# Designing a minibinder for a bacterial STAS/SEC14 domain-containing protein

The target is a bacterial STAS/SEC14 domain-containing protein.

Target sequence: MPVVQVNAELSFDQLVKAVAQLPQSEFKKFLLTVDRIHPLHEEHRLSSRESELLLRINQGIPLSVQQRYDVLIEKRDARTLTPEEYQELLDLTDQVELLDAKRMENIMELARLREQPLSIILEEFGMSPSTNA

Starting binder: MFRYRRNRALARRARSGRGRRYLARMSPGSRRFLLFIAEDFDPEDVPALARLWHEYRARIDPEAAARDREALQQQLAYLRR

Backbone model:
Amino acid sequence: MPVVQVNAELSFDQLVKAVAQLPQSEFKKFLLTVDRIHPLHEEHRLSSRESELLLRINQGIPLSVQQRYDVLIEKRDARTLTPEEYQELLDLTDQVELLDAKRMENIMELARLREQPLSIILEEFGMSPSTNA
Amino acid sequence: MFRYRRNRALARRARSGRGRRYLARMSPGSRRFLLFIAEDFDPEDVPALARLWHEYRARIDPEAAARDREALQQQLAYLRR
Repeated sequence: MPVVQVNAELSFDQLVKAVAQLPQSEFKKFLLTVDRIHPLHEEHRLSSRESELLLRINQGIPLSVQQRYDVLIEKRDARTLTPEEYQELLDLTDQVELLDAKRMENIMELARLREQPLSIILEEFGMSPSTNA
Repeated sequence: MFRYRRNRALARRARSGRGRRYLARMSPGSRRFLLFIAEDFDPEDVPALARLWHEYRARIDPEAAARDREALQQQLAYLRR
């Protein structure tokens, strides 16, 4: 879709007529764009907050952090960590745990917005403490 | 069911006196989560939420969780009073 910048005054009626002429796919895109810019209802605002929380929950741990963490965990289990690697593992453990805490906070806020029991939503995101399998 | 109830008194207590020392012995993640639940949830639910967090952490990294166990238990006992 090319973007053309037009500096002109449009009456409301002219705008309505132009929008009414859009093909169905462009009309749907217009409605979604307008809704994002000027939400008309509280439901749309809550849905936007919900989307923001889902984005944060699904960000996960940066791949490089996860990969290095896993390597150091293997070395710990094999008892081949150097003192420097042991210190690095402690620092990464703090990072991973902090990200998990933030993730759980977002999941708990999502549960509040959805009025969903916490146990249900934690299980959906793999953060349930019990291993019922 | 856990009850949301904004209450700064419990979180303030967790940051003061012996609570400050117990927080300092916890990992950053456990410290953050404890303060979050102490601030936003009914005080009666805080011990169960903290246990849920600890049990989750113990499943993922039992050695890290073990390092926090004593400080967390001391903090929960302190906050109960």

All structures and outcomes here are computed rather than measured, so read every effect on binding as a prediction.

## Trial 1

Good or bad for binding: F33K, E55R, R59L and E63D? The binder's F33 rests on target M104 and M108, and E55 grazes P129. Binder R59 hydrogen-bonds to the target backbone at G126 and S128, while E63 forms a salt bridge with R76.

Prediction: Very bad, with no reliable binding pose. Putting a charged lysine against two methionines is one plausible cost. The starting binder remains the best design so far.

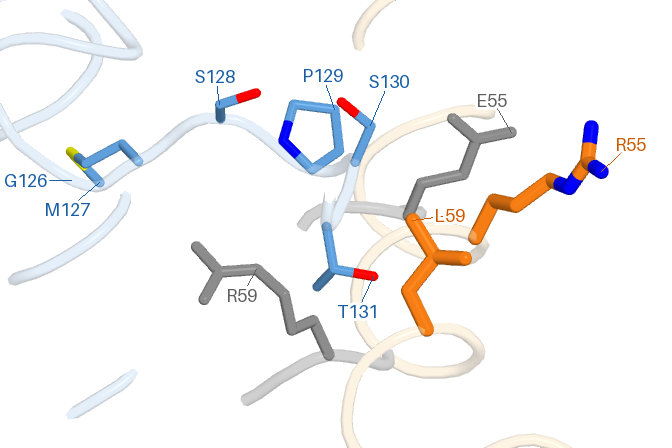
R59L and E55R overlaid on the earlier pose near target G126 to T131, with old side chains gray, new ones orange and target residues blue. Throughout, dashed lines are the polar contacts of just the one model drawn; the discussion ignores those that don't recur across predictions.

## Trial 2

What verdict would you give Y4N, S27A, L49A and E63F? Binder Y4 hydrogen-bonds to the backbone of target M108, and S27 to E97. Binder L49 touches M108, and E63 pairs with R76.

Prediction: Unfavorable; expected binding drops sharply, and the binder's placement becomes uncertain. The alanines remove a hydroxyl and some hydrophobic bulk, which may cost both hydrogen bonding and packing.

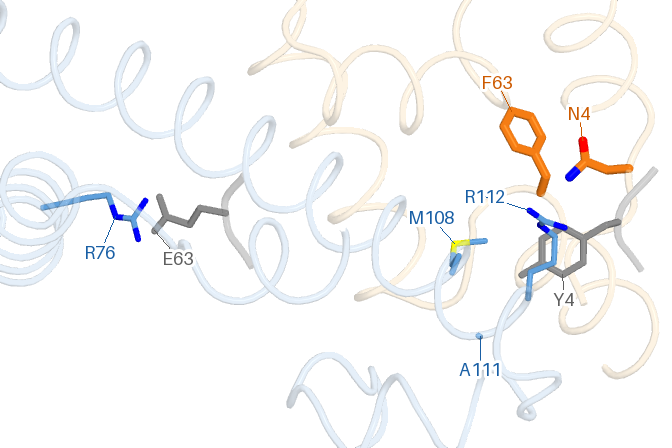
Y4N and E63F on the earlier pose, beside target R76, M108 and R112.

## Trial 3

How would binding shift with S30Y, R32D, Y56F and R67N? Binder R32 forms a salt bridge with target E105, and Y56 lies against D100, M104 and M127. Binder S30 only brushes E97, as R67 does L90 and T93.

Prediction: It would likely weaken greatly. No convincing complex emerges, perhaps because aspartate at 32 would repel target E105.

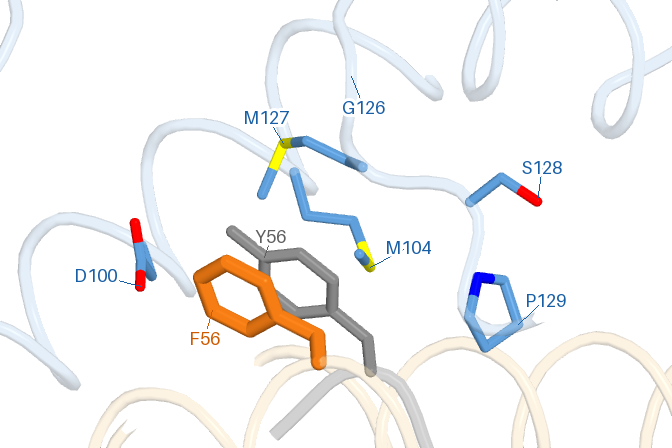
Y56F on the earlier pose, near target D100, M104 and M127.

## Trial 4

Do F36K, R59L, E63Q and D68N raise binding? Binder F36 covers target E105 and M108, R59 bonds to the target backbone, and E63 pairs with R76. Binder D68 sits near the similarly negative E97.

Prediction: They don't; modelled binding falls steeply, with no dependable pose. Any relief from neutralizing D68 seems outweighed by the other replacements.

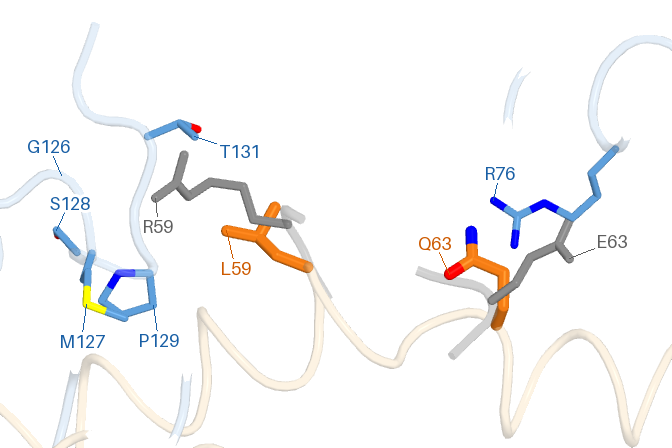
R59L and E63Q on the earlier pose, with target R76, G126 and S128.

## Trial 5

Are Y56F and R59E harmful or helpful to the complex? Binder Y56 contacts target D100, M104 and M127, while R59 bonds to the backbone of G126 and S128.

Prediction: Very harmful, leaving the docking unresolved. Glutamate cannot donate hydrogen bonds to backbone carbonyls as arginine can, though the lost tyrosine hydroxyl may also matter.

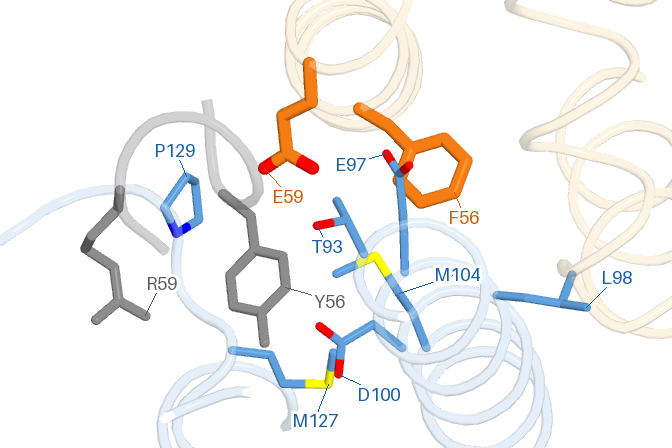
Y56F and R59E on the earlier pose, near target D100, M104 and M127.

## Trial 6

Do F41Y, R57F, R59E and E63N weaken or strengthen binding? Binder F41 touches target M108, and R57 forms salt bridges with E97 and D100. Binder R59 holds the target backbone, and E63 pairs with R76.

Prediction: They weaken it severely, and no clear pose remains. Removing positive charge and adding a glutamate probably suits this acidic surface poorly.

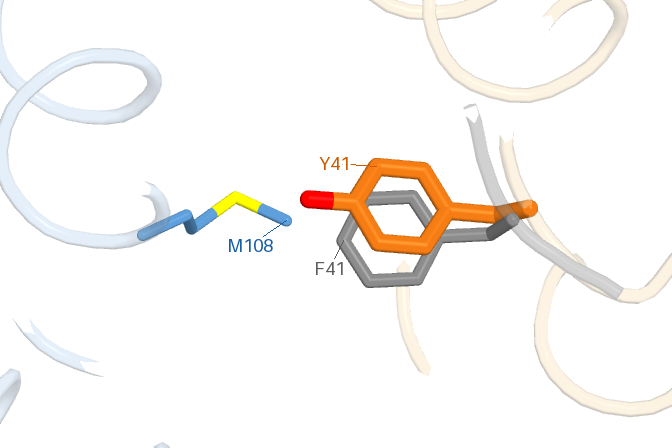
F41Y on the earlier pose, beside target M108.

## Trial 7

Good or bad for binding: Y56V and R59K? Binder Y56 leans on target D100, M104 and M127, one helical turn from R59 and its bonds to the target backbone.

Prediction: Bad by a wide margin, with no trustworthy pose. Valine may leave a gap, and lysine keeps arginine's charge without its broad hydrogen-bonding group.

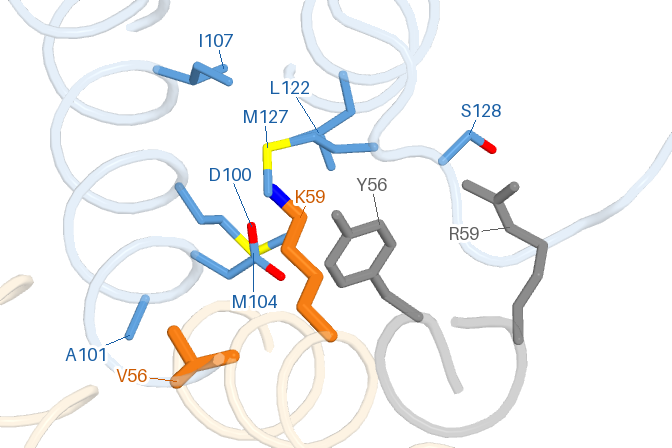
Y56V and R59K on the earlier pose, near target M104, M127 and S128.

## Trial 8

What verdict would you give F2I, F33Y, E55F and R59Y? Binder F2 touches target L118, and F33 meets M104 and M108. Binder E55 skims P129, while R59 bonds to the nearby target backbone.

Prediction: Strongly unfavorable; computed binding goes down and the pose is uncertain. Burying a hydroxyl at 33 or losing the arginine could each contribute.

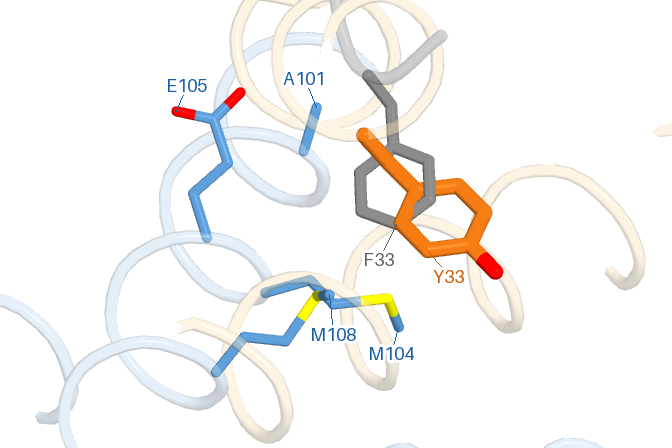
F33Y on the earlier pose, among target A101, M104, E105 and M108.

## Trial 9

How would binding shift with F41Y, L49I, E55D and E63V? Binder F41, in a loop, and L49, in helix 4, both touch target M108. Binder E55 grazes P129, and E63 forms a salt bridge with R76.

Prediction: It would probably strengthen, and all four replacements enter the best design so far. Binder Y41 and I49 still touch M108, D55 has no steady partner, and V63 rests on R76 without a salt bridge.

Elsewhere, binder F33 gains contact with E105 and I37 with M108, while Y4 loses its hydrogen bond and L52 leaves M104 and L122. Better packing around target M108 may explain the gain, but no single replacement can take the credit.

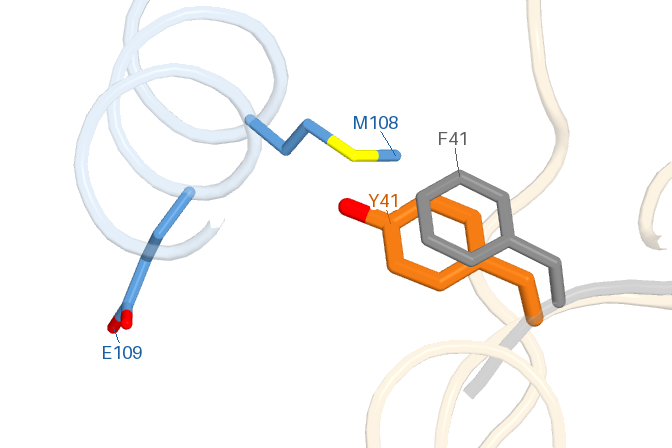
F41Y beside target M108 and E109.

## Trial 10

Do F36Y, Y41V, D61W and R67G raise binding? Binder F36 and Y41 both contact target M108. Binder D61 hydrogen-bonds to Y69 and pairs with R76, while R67 brushes L90 and T93.

Prediction: They don't; expected binding is far lower, with no settled pose. Valine may thin the packing around M108, and glycine could loosen the binder's helix 5.

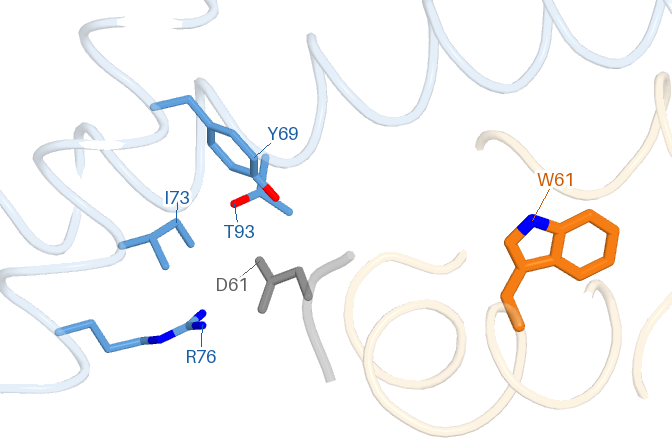
D61W on the earlier pose, near target Y69, I73 and R76.

## Trial 11

Are G29F and R32M harmful or helpful? In binder helix 3, G29 lightly touches target E97, L98 and A101. Binder R32 lies along L98 and K102 and pairs with E105.

Prediction: Very harmful; the binder cannot be placed reliably. A phenyl ring may not fit where glycine sits, and methionine cannot keep the salt bridge.

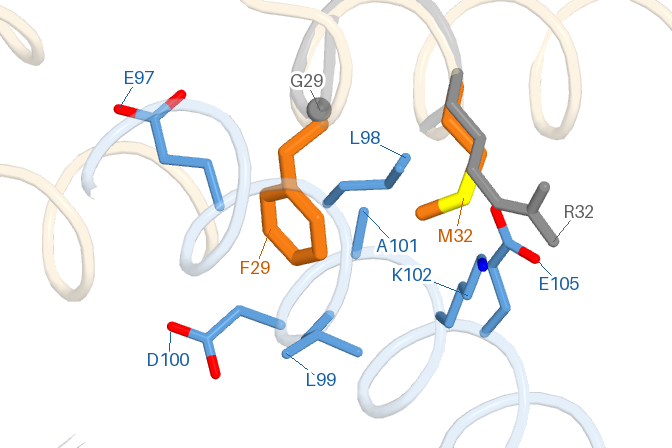
R32M and G29F on the earlier pose, with target L98, A101 and E105.

## Trial 12

Do P28D and D61G weaken or strengthen binding? Binder P28 sits against target D94, and D61 makes polar contacts with Y69 and R76.

Prediction: They weaken it greatly, leaving no credible pose. Aspartate at 28 would face another negative charge, while glycine removes the side chain at 61, so both are suspects.

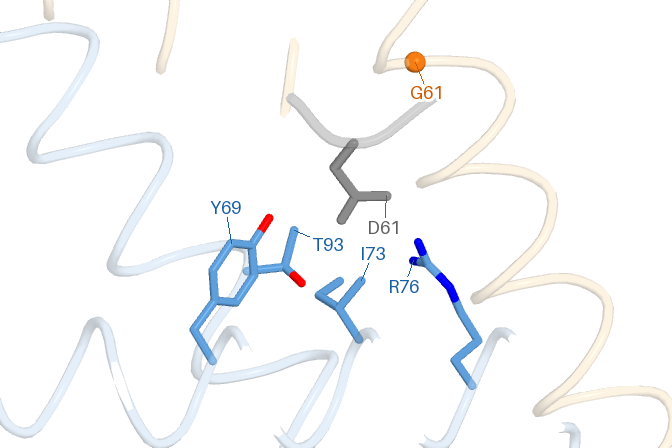
D61G on the earlier pose, near target Y69, I73 and R76.

## Trial 13

Good or bad for binding: R59W and R67F? In the best design so far, R59 bonds to the backbone of target S128, and R67 just reaches L90 and T93.

Prediction: Very bad, and the docking is unclear. Tryptophan may be a poor substitute beside the target's loop, and the lost positive charge could matter too.

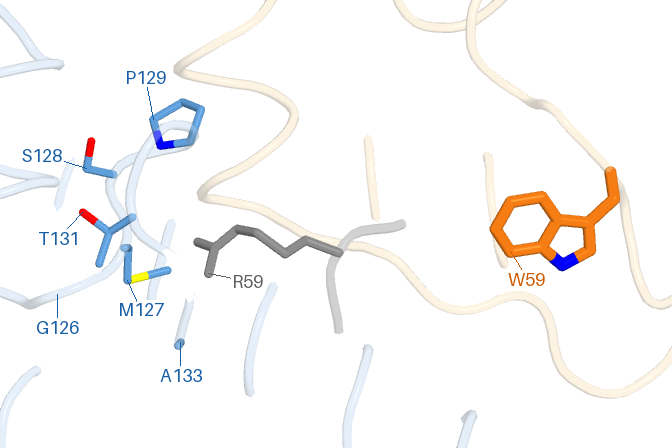
R59W on the earlier pose, near target G126 to P129.

## Trial 14

What verdict would you give R32Q and F36V? Binder R32 forms a salt bridge with target E105, and F36, a turn away, covers E105 and M108.

Prediction: Unfavorable; modelled binding plunges, with no well-defined pose. Losing a charge and a large ring together probably loosens helix 3's hold on the target.

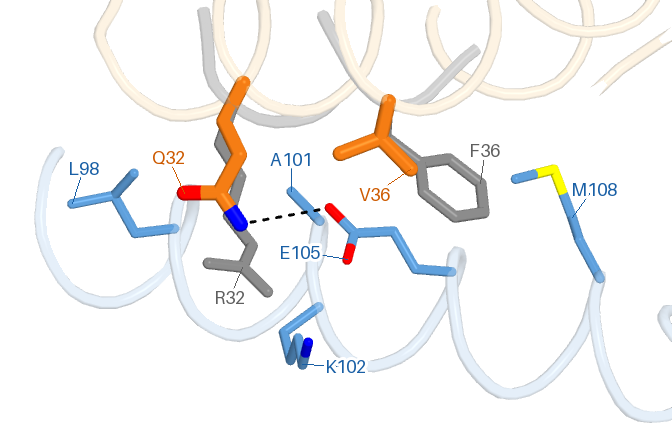
R32Q and F36V with target L98, K102, E105 and M108.

## Trial 15

How would binding shift with L52I and Q75M? Binder L52, in helix 4, now touches target P129. Binder Q75, in helix 5, has no lasting target contact.

Prediction: It would probably strengthen, so both replacements join the best design so far. Binder I52 meets target L118 instead, P28 gains contact with L98, and M75 finds no steady partner. Isoleucine's branching may fit this hydrophobic patch better, though an indirect effect of M75 cannot be excluded.

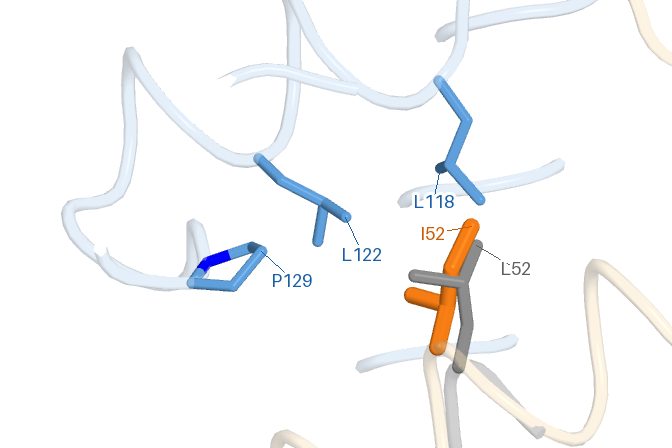
L52I among target L118, L122 and P129.

## Trial 16

Do S27K, R32K, I52Q and R59Q raise binding? Binder S27 hydrogen-bonds to target E97, R32 pairs with E105, and I52 touches L118. Binder R59 now bonds to the backbone of G126, M127 and S128.

Prediction: They don't; computed binding is much lower, even though binder K27 pairs with target D94 and K32 keeps the E105 salt bridge. Binder Q52 only skims L118 and L122, Q59 moves to the P129 backbone, and Y56 leaves M104. The lost packing and original loop bonds may outweigh the added salt bridge.

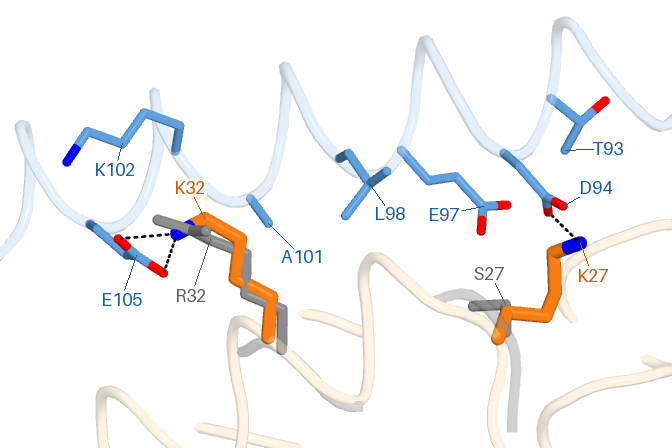
R32K and S27K with target D94, E97 and E105.

## Trial 17

Are R57Y and R67Y harmful or helpful? Binder R57 hydrogen-bonds to target Y69 and forms salt bridges with E97 and D100. Binder R67 hardly reaches L90.

Prediction: Very harmful. The pose shifts, and binder Y57 hydrogen-bonds to E97, Y67 has no stable contact, and R59 loses its bond to G126. A neutral tyrosine probably cannot replace arginine between the target's acidic side chains.

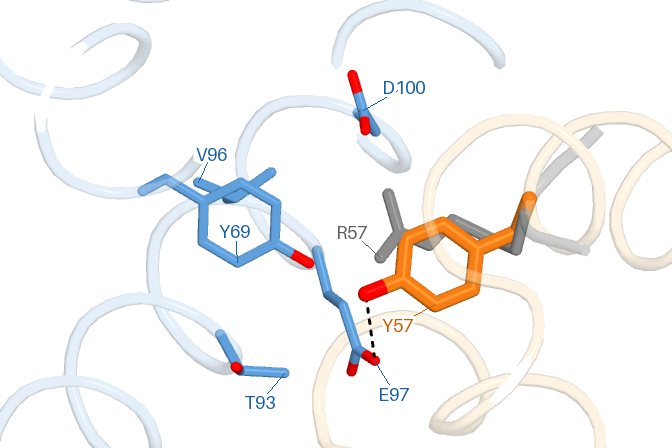
R57Y near target Y69, E97 and D100.

## Trial 18

Do P28F and A64F weaken or strengthen binding? Binder P28 nestles against target D94 and L98, while A64 lightly touches T93 and E97.

Prediction: They weaken it drastically, and no convincing pose is found. Both small residues sit close to the target helix, so large rings may crowd the interface.

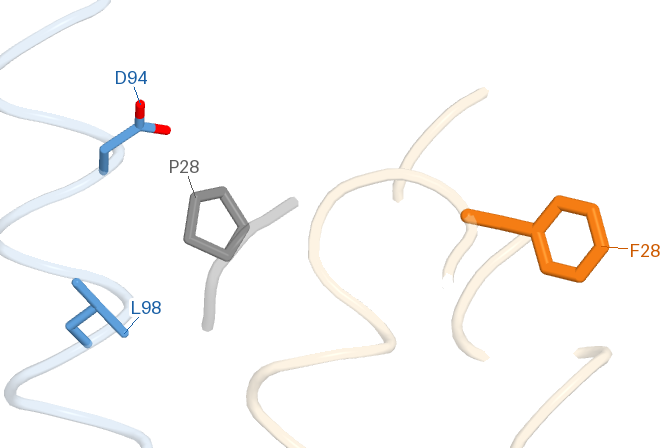
P28F on the earlier pose, beside target D94 and L98.

## Trial 19

Good or bad for binding: R57L and D61W? Binder R57 links target Y69, E97 and D100. Binder D61 bonds to Y69, touches I73 and pairs with R76.

Prediction: Bad, a clear but not drastic decline. Binder L57 rests on E97, while W61 lies against Y69, V96 and D100 and hydrogen-bonds to D100. Binder Y56 also bonds to D100 and R67 pairs with D94, but V63 leaves R76 and P28 leaves L98. The new contacts apparently fail to repay the lost packing and salt bridges.

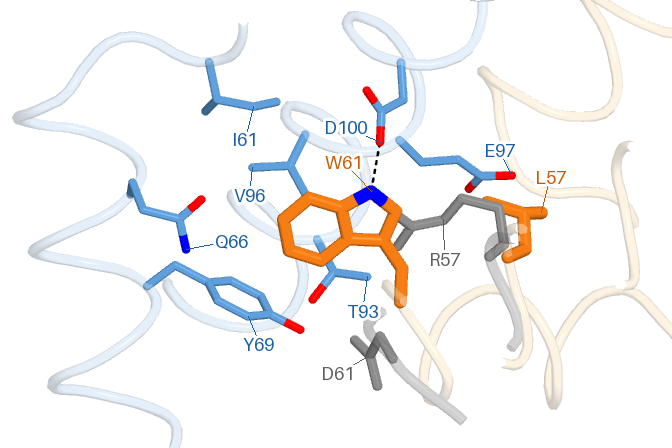
D61W and R57L with target Y69, V96, E97 and D100.

## The best design

The overall best comes from trial 15 and carries F41Y, L49I, L52I, E55D, E63V and Q75M. Its predicted binding is far better than the starting binder's, and its interface is modelled with confidence.

Final sequence: MFRYRRNRALARRARSGRGRRYLARMSPGSRRFLLFIAEDYDPEDVPAIARIWHDYRARIDPVAAARDREALQQMLAYLRR

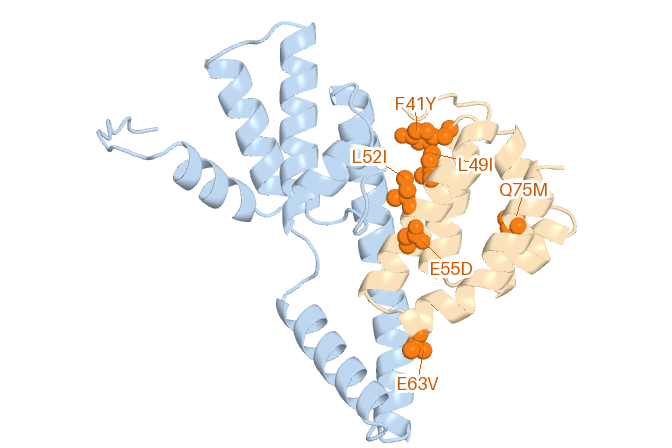
The final complex, with the target pale blue, the binder pale orange and side chains that differ from the start as orange spheres.

## What this target wants from a binder

Every trial combines replacements, so preferences at single positions are inferences.

The predictions favor a hydrophobic center over target M104 and M108, built from binder F33, F36, I37, Y41, I49, W53 and Y56. Nearby, binder F2 and I52 cover target L118. Both improvements include modest changes in shape here that preserve side-chain bulk.

Around that center, the predictions favor well-matched polar groups: binder R32 for target E105, R57 for E97 and D100, and D61 for Y69 and R76. Arginine also seems suited to binder position 59, where it bonds to the target backbone from G126 to S128. Every variant replacing one of these four residues fares worse. The salt bridge from binder position 63, by contrast, appears dispensable.

The predictions argue against charged or much smaller residues in the hydrophobic center, acids facing target D94 or E105, and bulky rings at binder positions 28, 29 and 64. They favor keeping the polar anchors and refining the packing beside them.